The nanobody in this design covers a surface near the C-terminal end of a Nudix hydrolase domain-containing protein from Pseudomonadota. Two helical stretches and the loop between them make up most of the patch, which mixes greasy side chains with charged and polar ones. Every structure and outcome here is a computed prediction, untested by experiment.

Target: MTAIKTKALCIFRYQDKVLLSQGYDPSTDETYFRPIGGGIEFGETSRQAVEREVFEEIDQQMTDAKLLCVLENLFSFDGQPGHEIVFVYEAKFMDETLYKQPEIQGRESTGLSYIARWLSEEQITLKQYPVYPKGIEYWLFK

Starting nanobody: QVQLVESGGGLVQPGRSLRLSCAASGYPLSFYSAAWYRQAPGKQRELVASITRKGITNYADSVKGRFTISRDNGKNTVYLQMNSLKPEDTAVYYCNVGFRSYWGQGTQVTVSS

Predicted structure:
Amino acid sequence: MTAIKTKALCIFRYQDKVLLSQGYDPSTDETYFRPIGGGIEFGETSRQAVEREVFEEIDQQMTDAKLLCVLENLFSFDGQPGHEIVFVYEAKFMDETLYKQPEIQGRESTGLSYIARWLSEEQITLKQYPVYPKGIEYWLFK
Amino acid sequence: QVQLVESGGGLVQPGRSLRLSCAASGYPLSFYSAAWYRQAPGKQRELVASITRKGITNYADSVKGRFTISRDNGKNTVYLQMNSLKPEDTAVYYCNVGFRSYWGQGTQVTVSS
Repeated sequence: MTAIKTKALCIFRYQDKVLLSQGYDPSTDETYFRPIGGGIEFGETSRQAVEREVFEEIDQQMTDAKLLCVLENLFSFDGQPGHEIVFVYEAKFMDETLYKQPEIQGRESTGLSYIARWLSEEQITLKQYPVYPKGIEYWLFK
Repeated sequence: QVQLVESGGGLVQPGRSLRLSCAASGYPLSFYSAAWYRQAPGKQRELVASITRKGITNYADSVKGRFTISRDNGKNTVYLQMNSLKPEDTAVYYCNVGFRSYWGQGTQVTVSS
């Protein structure tokens, strides 16, 4: 059943870098990146969802969460339409030791493990990594 | 949505120069890193040059010393200065901003005697 999905994502920044989860697309044979987050559940605000998702996926608490924007993401993947409403937050980690960890282990709700990495604009640009969702790039770096 | 329009392509002799322009509208170009790619017939699209918002540049080995990427945020435009052109530079050149999110239509550059 085709449905509009609601997501909440969070941008964490440190110096010239942002924390992005690493994925792999076997259909294009490409590494891609996106901020940490996930689906908004019935009865949650987007703030509650993003706080829950960050805790569930990387076992971390955030502070100073602020809503930056809402993105409307209409796309096609593998011949199927996608439609997402994405609430984008910025925040800080309560545990400051994460800023010194080059890789952070995470788990999606599906059980799939991933690695999140601190990446600079220069690193993303040099490697020409795709960063999703479309529209996020304006908000990633100060 | 940012929209991109390339211009400045054409037919030139080897050893000559061209300057490509990529005019942005919709959002300020200062919000984005930018890049030029090219695609020759039958080949995959390849990165030619990139520039971050702070002006840090990178070039493909095949064009280093000959091509210069620059940006003028006041004119909302990205440029590619192409000097000492070779037949191997023949391709459609595409402007890209936003970490591969937004593309222009492309402009043809043909280098032949």

Residues are numbered sequentially along each chain, not by an antibody scheme. The target's first helical stretch carries E121, I124, T125 and L126, the loop runs from Q128 to G135, and the second stretch carries E137, Y138 and F141. Each variant is built on the running best and compared with it.

## Variant 1: S50L

S50L in CDR2 leaves predicted affinity essentially unchanged. The serine only grazes the target's T125 and Q128, while leucine rests against T125 and L126. The binder's T52 loses its contact with target E121, perhaps cancelling the gain. The starting design remains the running best.

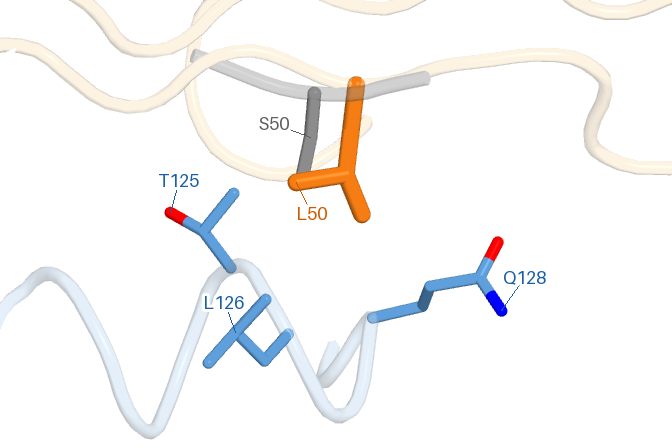
S50L near target T125, L126 and Q128, with the old side chain gray, the new one orange and target residues blue. Each close-up shows one of several predicted models, with close polar atoms joined by dashes; only those that persist from model to model count as bonds in the text.

## Variant 2: S33N

With S33N in CDR1, the modelled interface deteriorates sharply. The serine lies at the edge of contact with target E121 and T125, and with asparagine the model cannot place the binder reliably. The longer amide may not fit here. Serine stays.

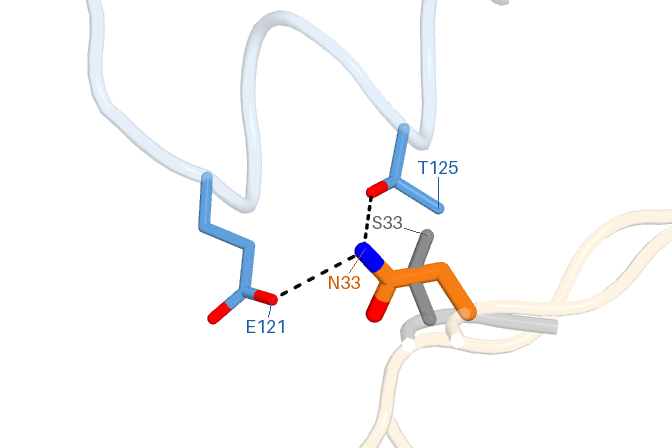
S33N beside target E121 and T125.

## Variant 3: A35K

A35K, also in CDR1, comes out far behind in the prediction. Alanine just brushes target Q128, and the lysine variant has no dependable binding pose. A long, charged side chain probably finds too little room or water, and the swap is dropped.

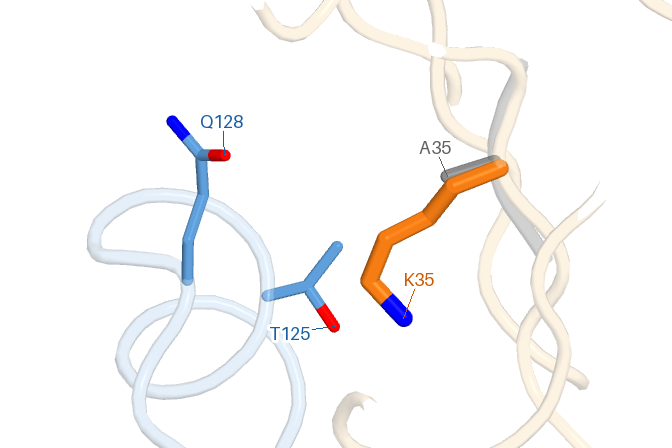
A35K with target T125 and Q128.

## Variant 4: T52Y

Predicted binding is much weaker with T52Y. This CDR2 threonine sits against target E121, E122 and T125, and tyrosine leaves the docking uncertain. A bulky ring plausibly crowds a helix that is already close, so threonine is kept.

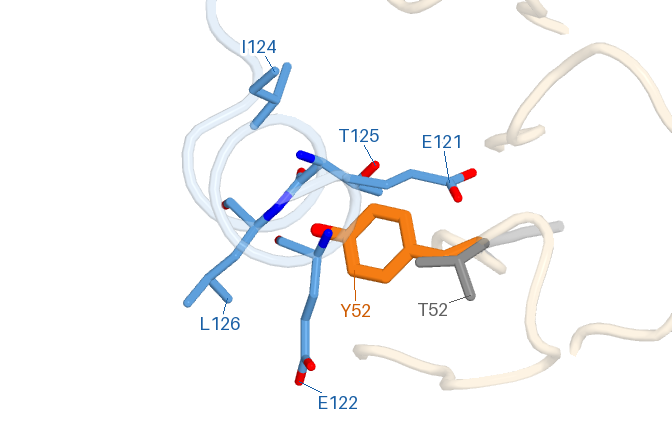
T52Y overlaid on the earlier pose, with target E121, E122, I124, T125 and L126.

## Variant 5: A34S

A34S in CDR1 outperforms the running best in silico. Neither residue makes steady contact with the target. Elsewhere, the binder's Y32 gains contact with target Y138, while its S101 loses contact with target K134. The hydroxyl may subtly reposition CDR1, though the contacts alone don't explain the result. This becomes the running best.

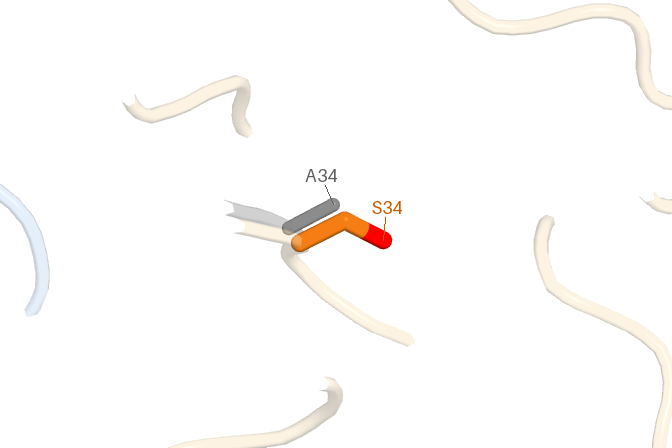
A34S, with no target residue close enough to be drawn.

## Variant 6: F99L

With F99L in CDR3, the modelled interface improves greatly. Phenylalanine touches target E121, I124, V131, E137, L140 and F141. Leucine keeps I124, V131 and E137, trades the rest for T125 and Q128, and forms a backbone-to-backbone hydrogen bond with V131. The smaller side chain may let CDR3 settle against the target's loop while still covering greasy surface.

Elsewhere on the binder, S50 meets target Q128, N58 hydrogen-bonds to the L126 backbone and S101 regains K134, while Y32 loses Y138 and Y37 loses Q128. The swap is carried forward.

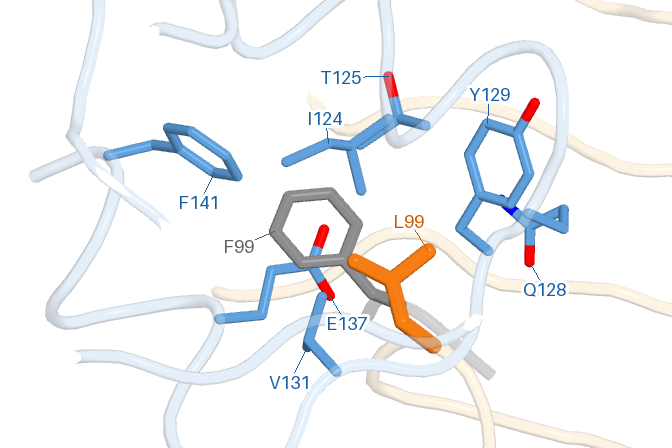
F99L among target I124, T125, Q128, Y129, V131, E137 and F141.

## Variant 7: Y102E

Y102E in CDR3 gives much lower predicted affinity. The tyrosine lies against target K134 and G135. Glutamate could in principle pair with that lysine, yet no trustworthy complex emerges, suggesting that the ring's broad surface matters more than an opposite charge. Tyrosine stays.

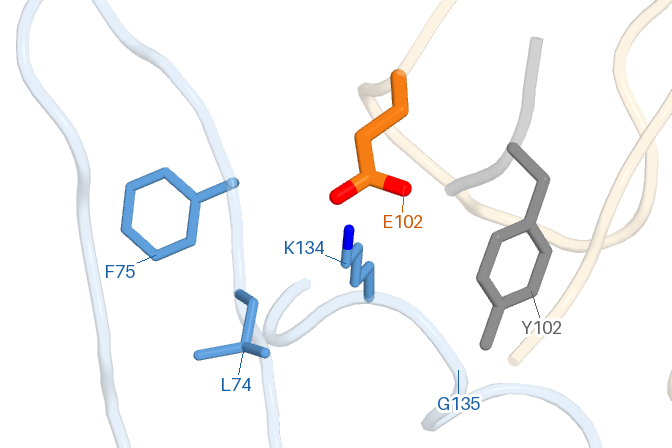
Y102E overlaid on the earlier pose, near target L74, F75, K134 and G135.

## Variant 8: S50K/R53P/G98S

S50K/R53P/G98S underperforms badly in silico. Beforehand, S50 touches target Q128, G98 skims E137, and R53 forms a salt bridge with E121 while contacting F141 and hydrogen-bonding to its backbone. Afterward, the binder's position is unresolved. Proline cannot reproduce the arginine's polar bonds, but any of the swaps could be responsible, and none is kept.

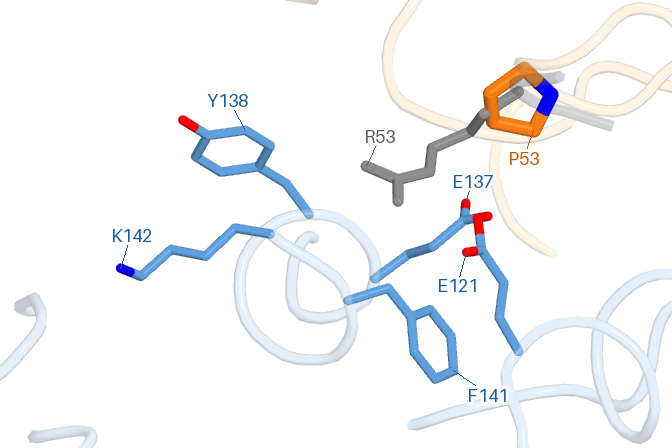
R53P overlaid on the earlier pose, with target E121, E137, Y138, F141 and K142.

## Variant 9: L99D

The modelled interface deteriorates severely with L99D. Leucine nestles among target I124, T125, Q128, V131 and E137, whereas aspartate yields no credible pose. It would likely bury a negative charge beside greasy residues and the acidic E137, a cost that neither leucine nor phenylalanine pays. Leucine remains.

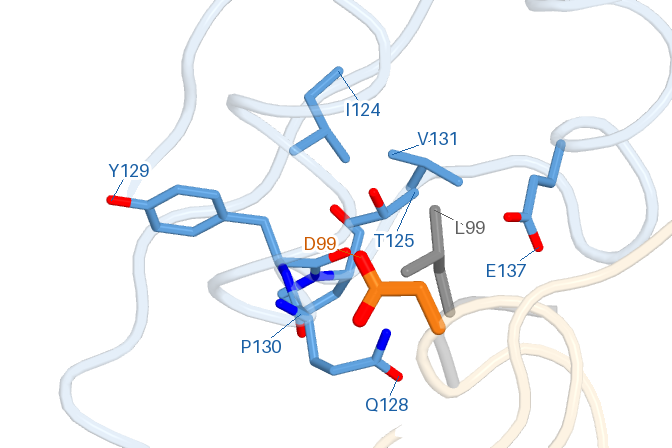
L99D overlaid on the earlier pose, among target I124, T125, Q128, Y129, P130, V131 and E137.

## Variant 10: F31L/R53Y/S101A

F31L/R53Y/S101A falls far behind in the prediction. In the running best, F31 leans on target Y138, R53 links E121 and F141, and S101 touches K134 and hydrogen-bonds to the G135 backbone. The variant cannot be docked with confidence. It gives up a ring, a charge and a hydroxyl at those sites all at once, so the blame can't be assigned. All are discarded.

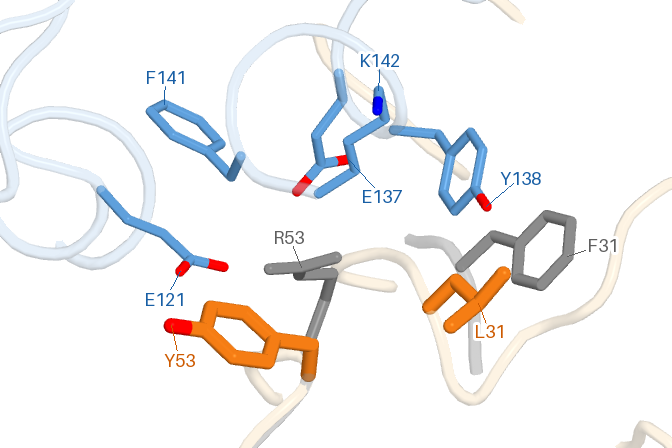
R53Y and F31L overlaid on the earlier pose, with target E121, E137, Y138, F141 and K142.

## Variant 11: S50L/N58D/R100Y

Predicted binding is stronger with S50L/N58D/R100Y. L50 adds target L126 to the serine's contact with Q128. D58 loses the asparagine's hydrogen bond to the L126 backbone and makes no steady contact. Y100 gives up the arginine's salt bridge with target E30 but lies against Q128 as well as P130. The framework's Y37 also recovers its hydrogen bond to Q128.

Closer packing around Q128 may outweigh the lost polar bonds, but no single swap can take the credit, and S50L alone was neutral in the starting design. Together they become the running best.

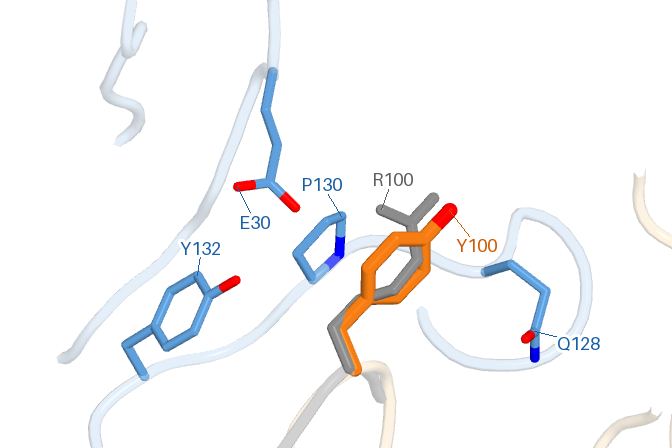
R100Y with target E30, Q128, P130 and Y132.

## Variant 12: S33T

S33T makes no real difference to predicted affinity. By now S33 hydrogen-bonds to target E137 through both backbone and side chain, and threonine does likewise. The binder's K54 gains a salt bridge with target E121, without evident benefit. Unlike the earlier asparagine, threonine preserves a short hydroxyl side chain, which may be why it is tolerated. The running best keeps serine.

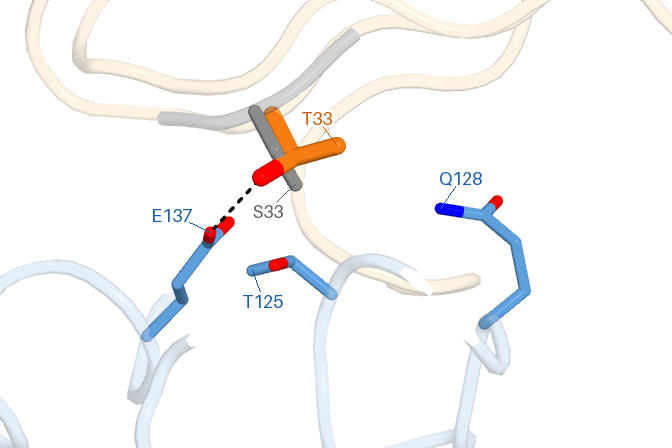
S33T near target T125, Q128 and E137.

## Variant 13: G98I

G98I in CDR3 leads to far weaker predicted binding. Glycine makes only glancing contact with target V131 and E137, and isoleucine leaves the model unsure where the binder sits. A branched side chain may crowd the interface or distort the backbone next to L99. Glycine is retained.

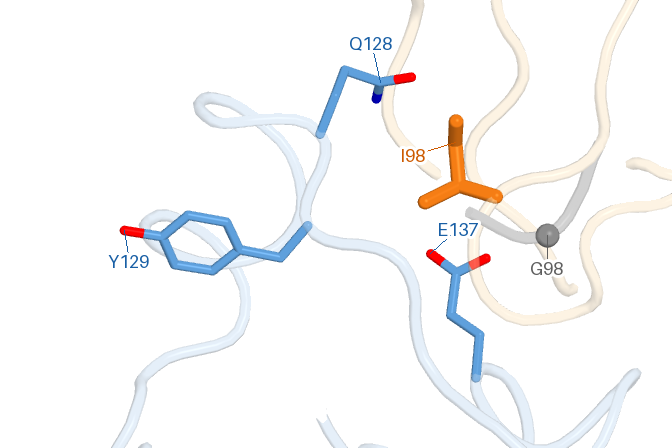
G98I overlaid on the earlier pose, with target Q128, Y129 and E137.

## Variant 14: Y100H

Y100H comes out level in the prediction. Histidine keeps the contact with target P130 and replaces tyrosine's packing against Q128 with a hydrogen bond to its backbone. Either ring seems adequate, and the running best keeps tyrosine.

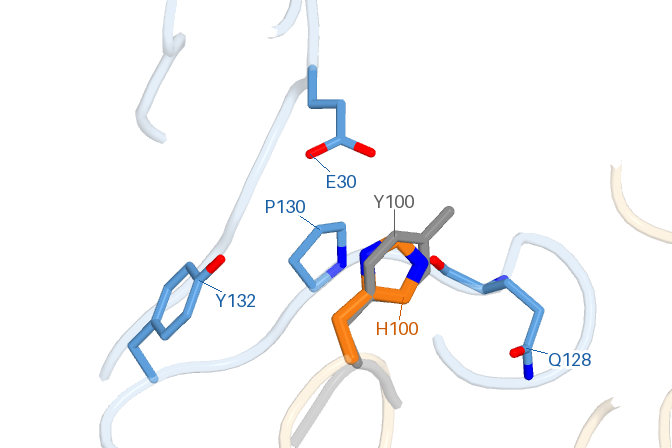
Y100H with target E30, Q128, P130 and Y132.

## Variant 15: D58Y

Predicted affinity is lower with D58Y in CDR2. Tyrosine reaches target L126 where aspartate has no steady partner, and the binder's R53 gains contact with target E137. However, L50 loses target Q128, so the new ring may disturb more useful packing nearby. Aspartate stays.

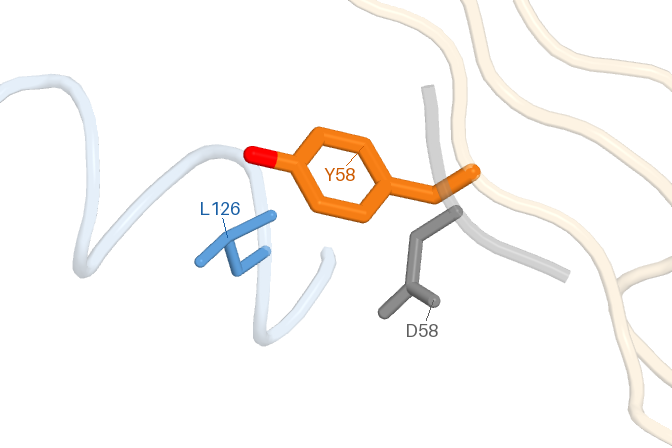
D58Y beside target L126.

## What this target wants

The best design overall is variant 11, carrying A34S/S50L/N58D/F99L/R100Y. It comes out far ahead of the start in the prediction, with a confidently modelled interface.

Final nanobody: QVQLVESGGGLVQPGRSLRLSCAASGYPLSFYSSAWYRQAPGKQRELVALITRKGITDYADSVKGRFTISRDNGKNTVYLQMNSLKPEDTAVYYCNVGLYSYWGQGTQVTVSS

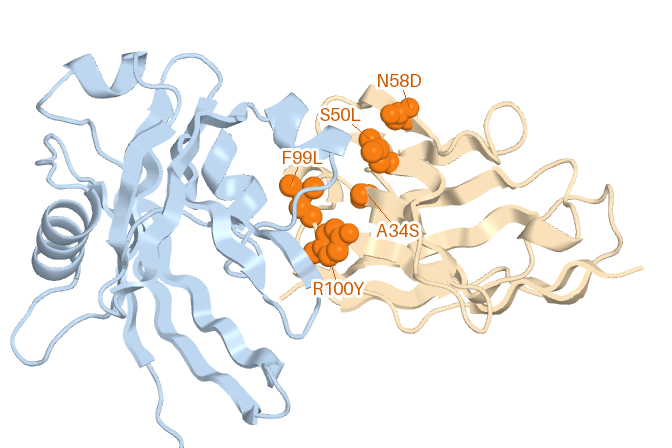
The final complex, with the target pale blue, the binder pale orange and side chains that differ from the start shown as orange spheres.

The predictions favor a binder that fits closely along the target's loop. Its centerpiece is leucine at binder position 99, touching target I124 and V131 and bonding to the V131 backbone. The binder's Y37, L47, L50 and Y100 surround target Q128, with histidine serving equally well at 100, while S101 and Y102 cover target K134 and G135.

On the helices, the favored designs have a small hydroxyl residue at binder position 33 for target E137. They also retain F31 against target Y138 and R53 between target E121 and F141, though neither was changed alone. Serine at binder position 34 helps without steady target contact.

The predictions argue against bulk at binder positions 35, 52, 58 and 98, asparagine at 33, and acidic side chains at 99 or 102. Extra contact is no guarantee of a better modelled interface, and the largest gain comes from making a hydrophobic side chain smaller.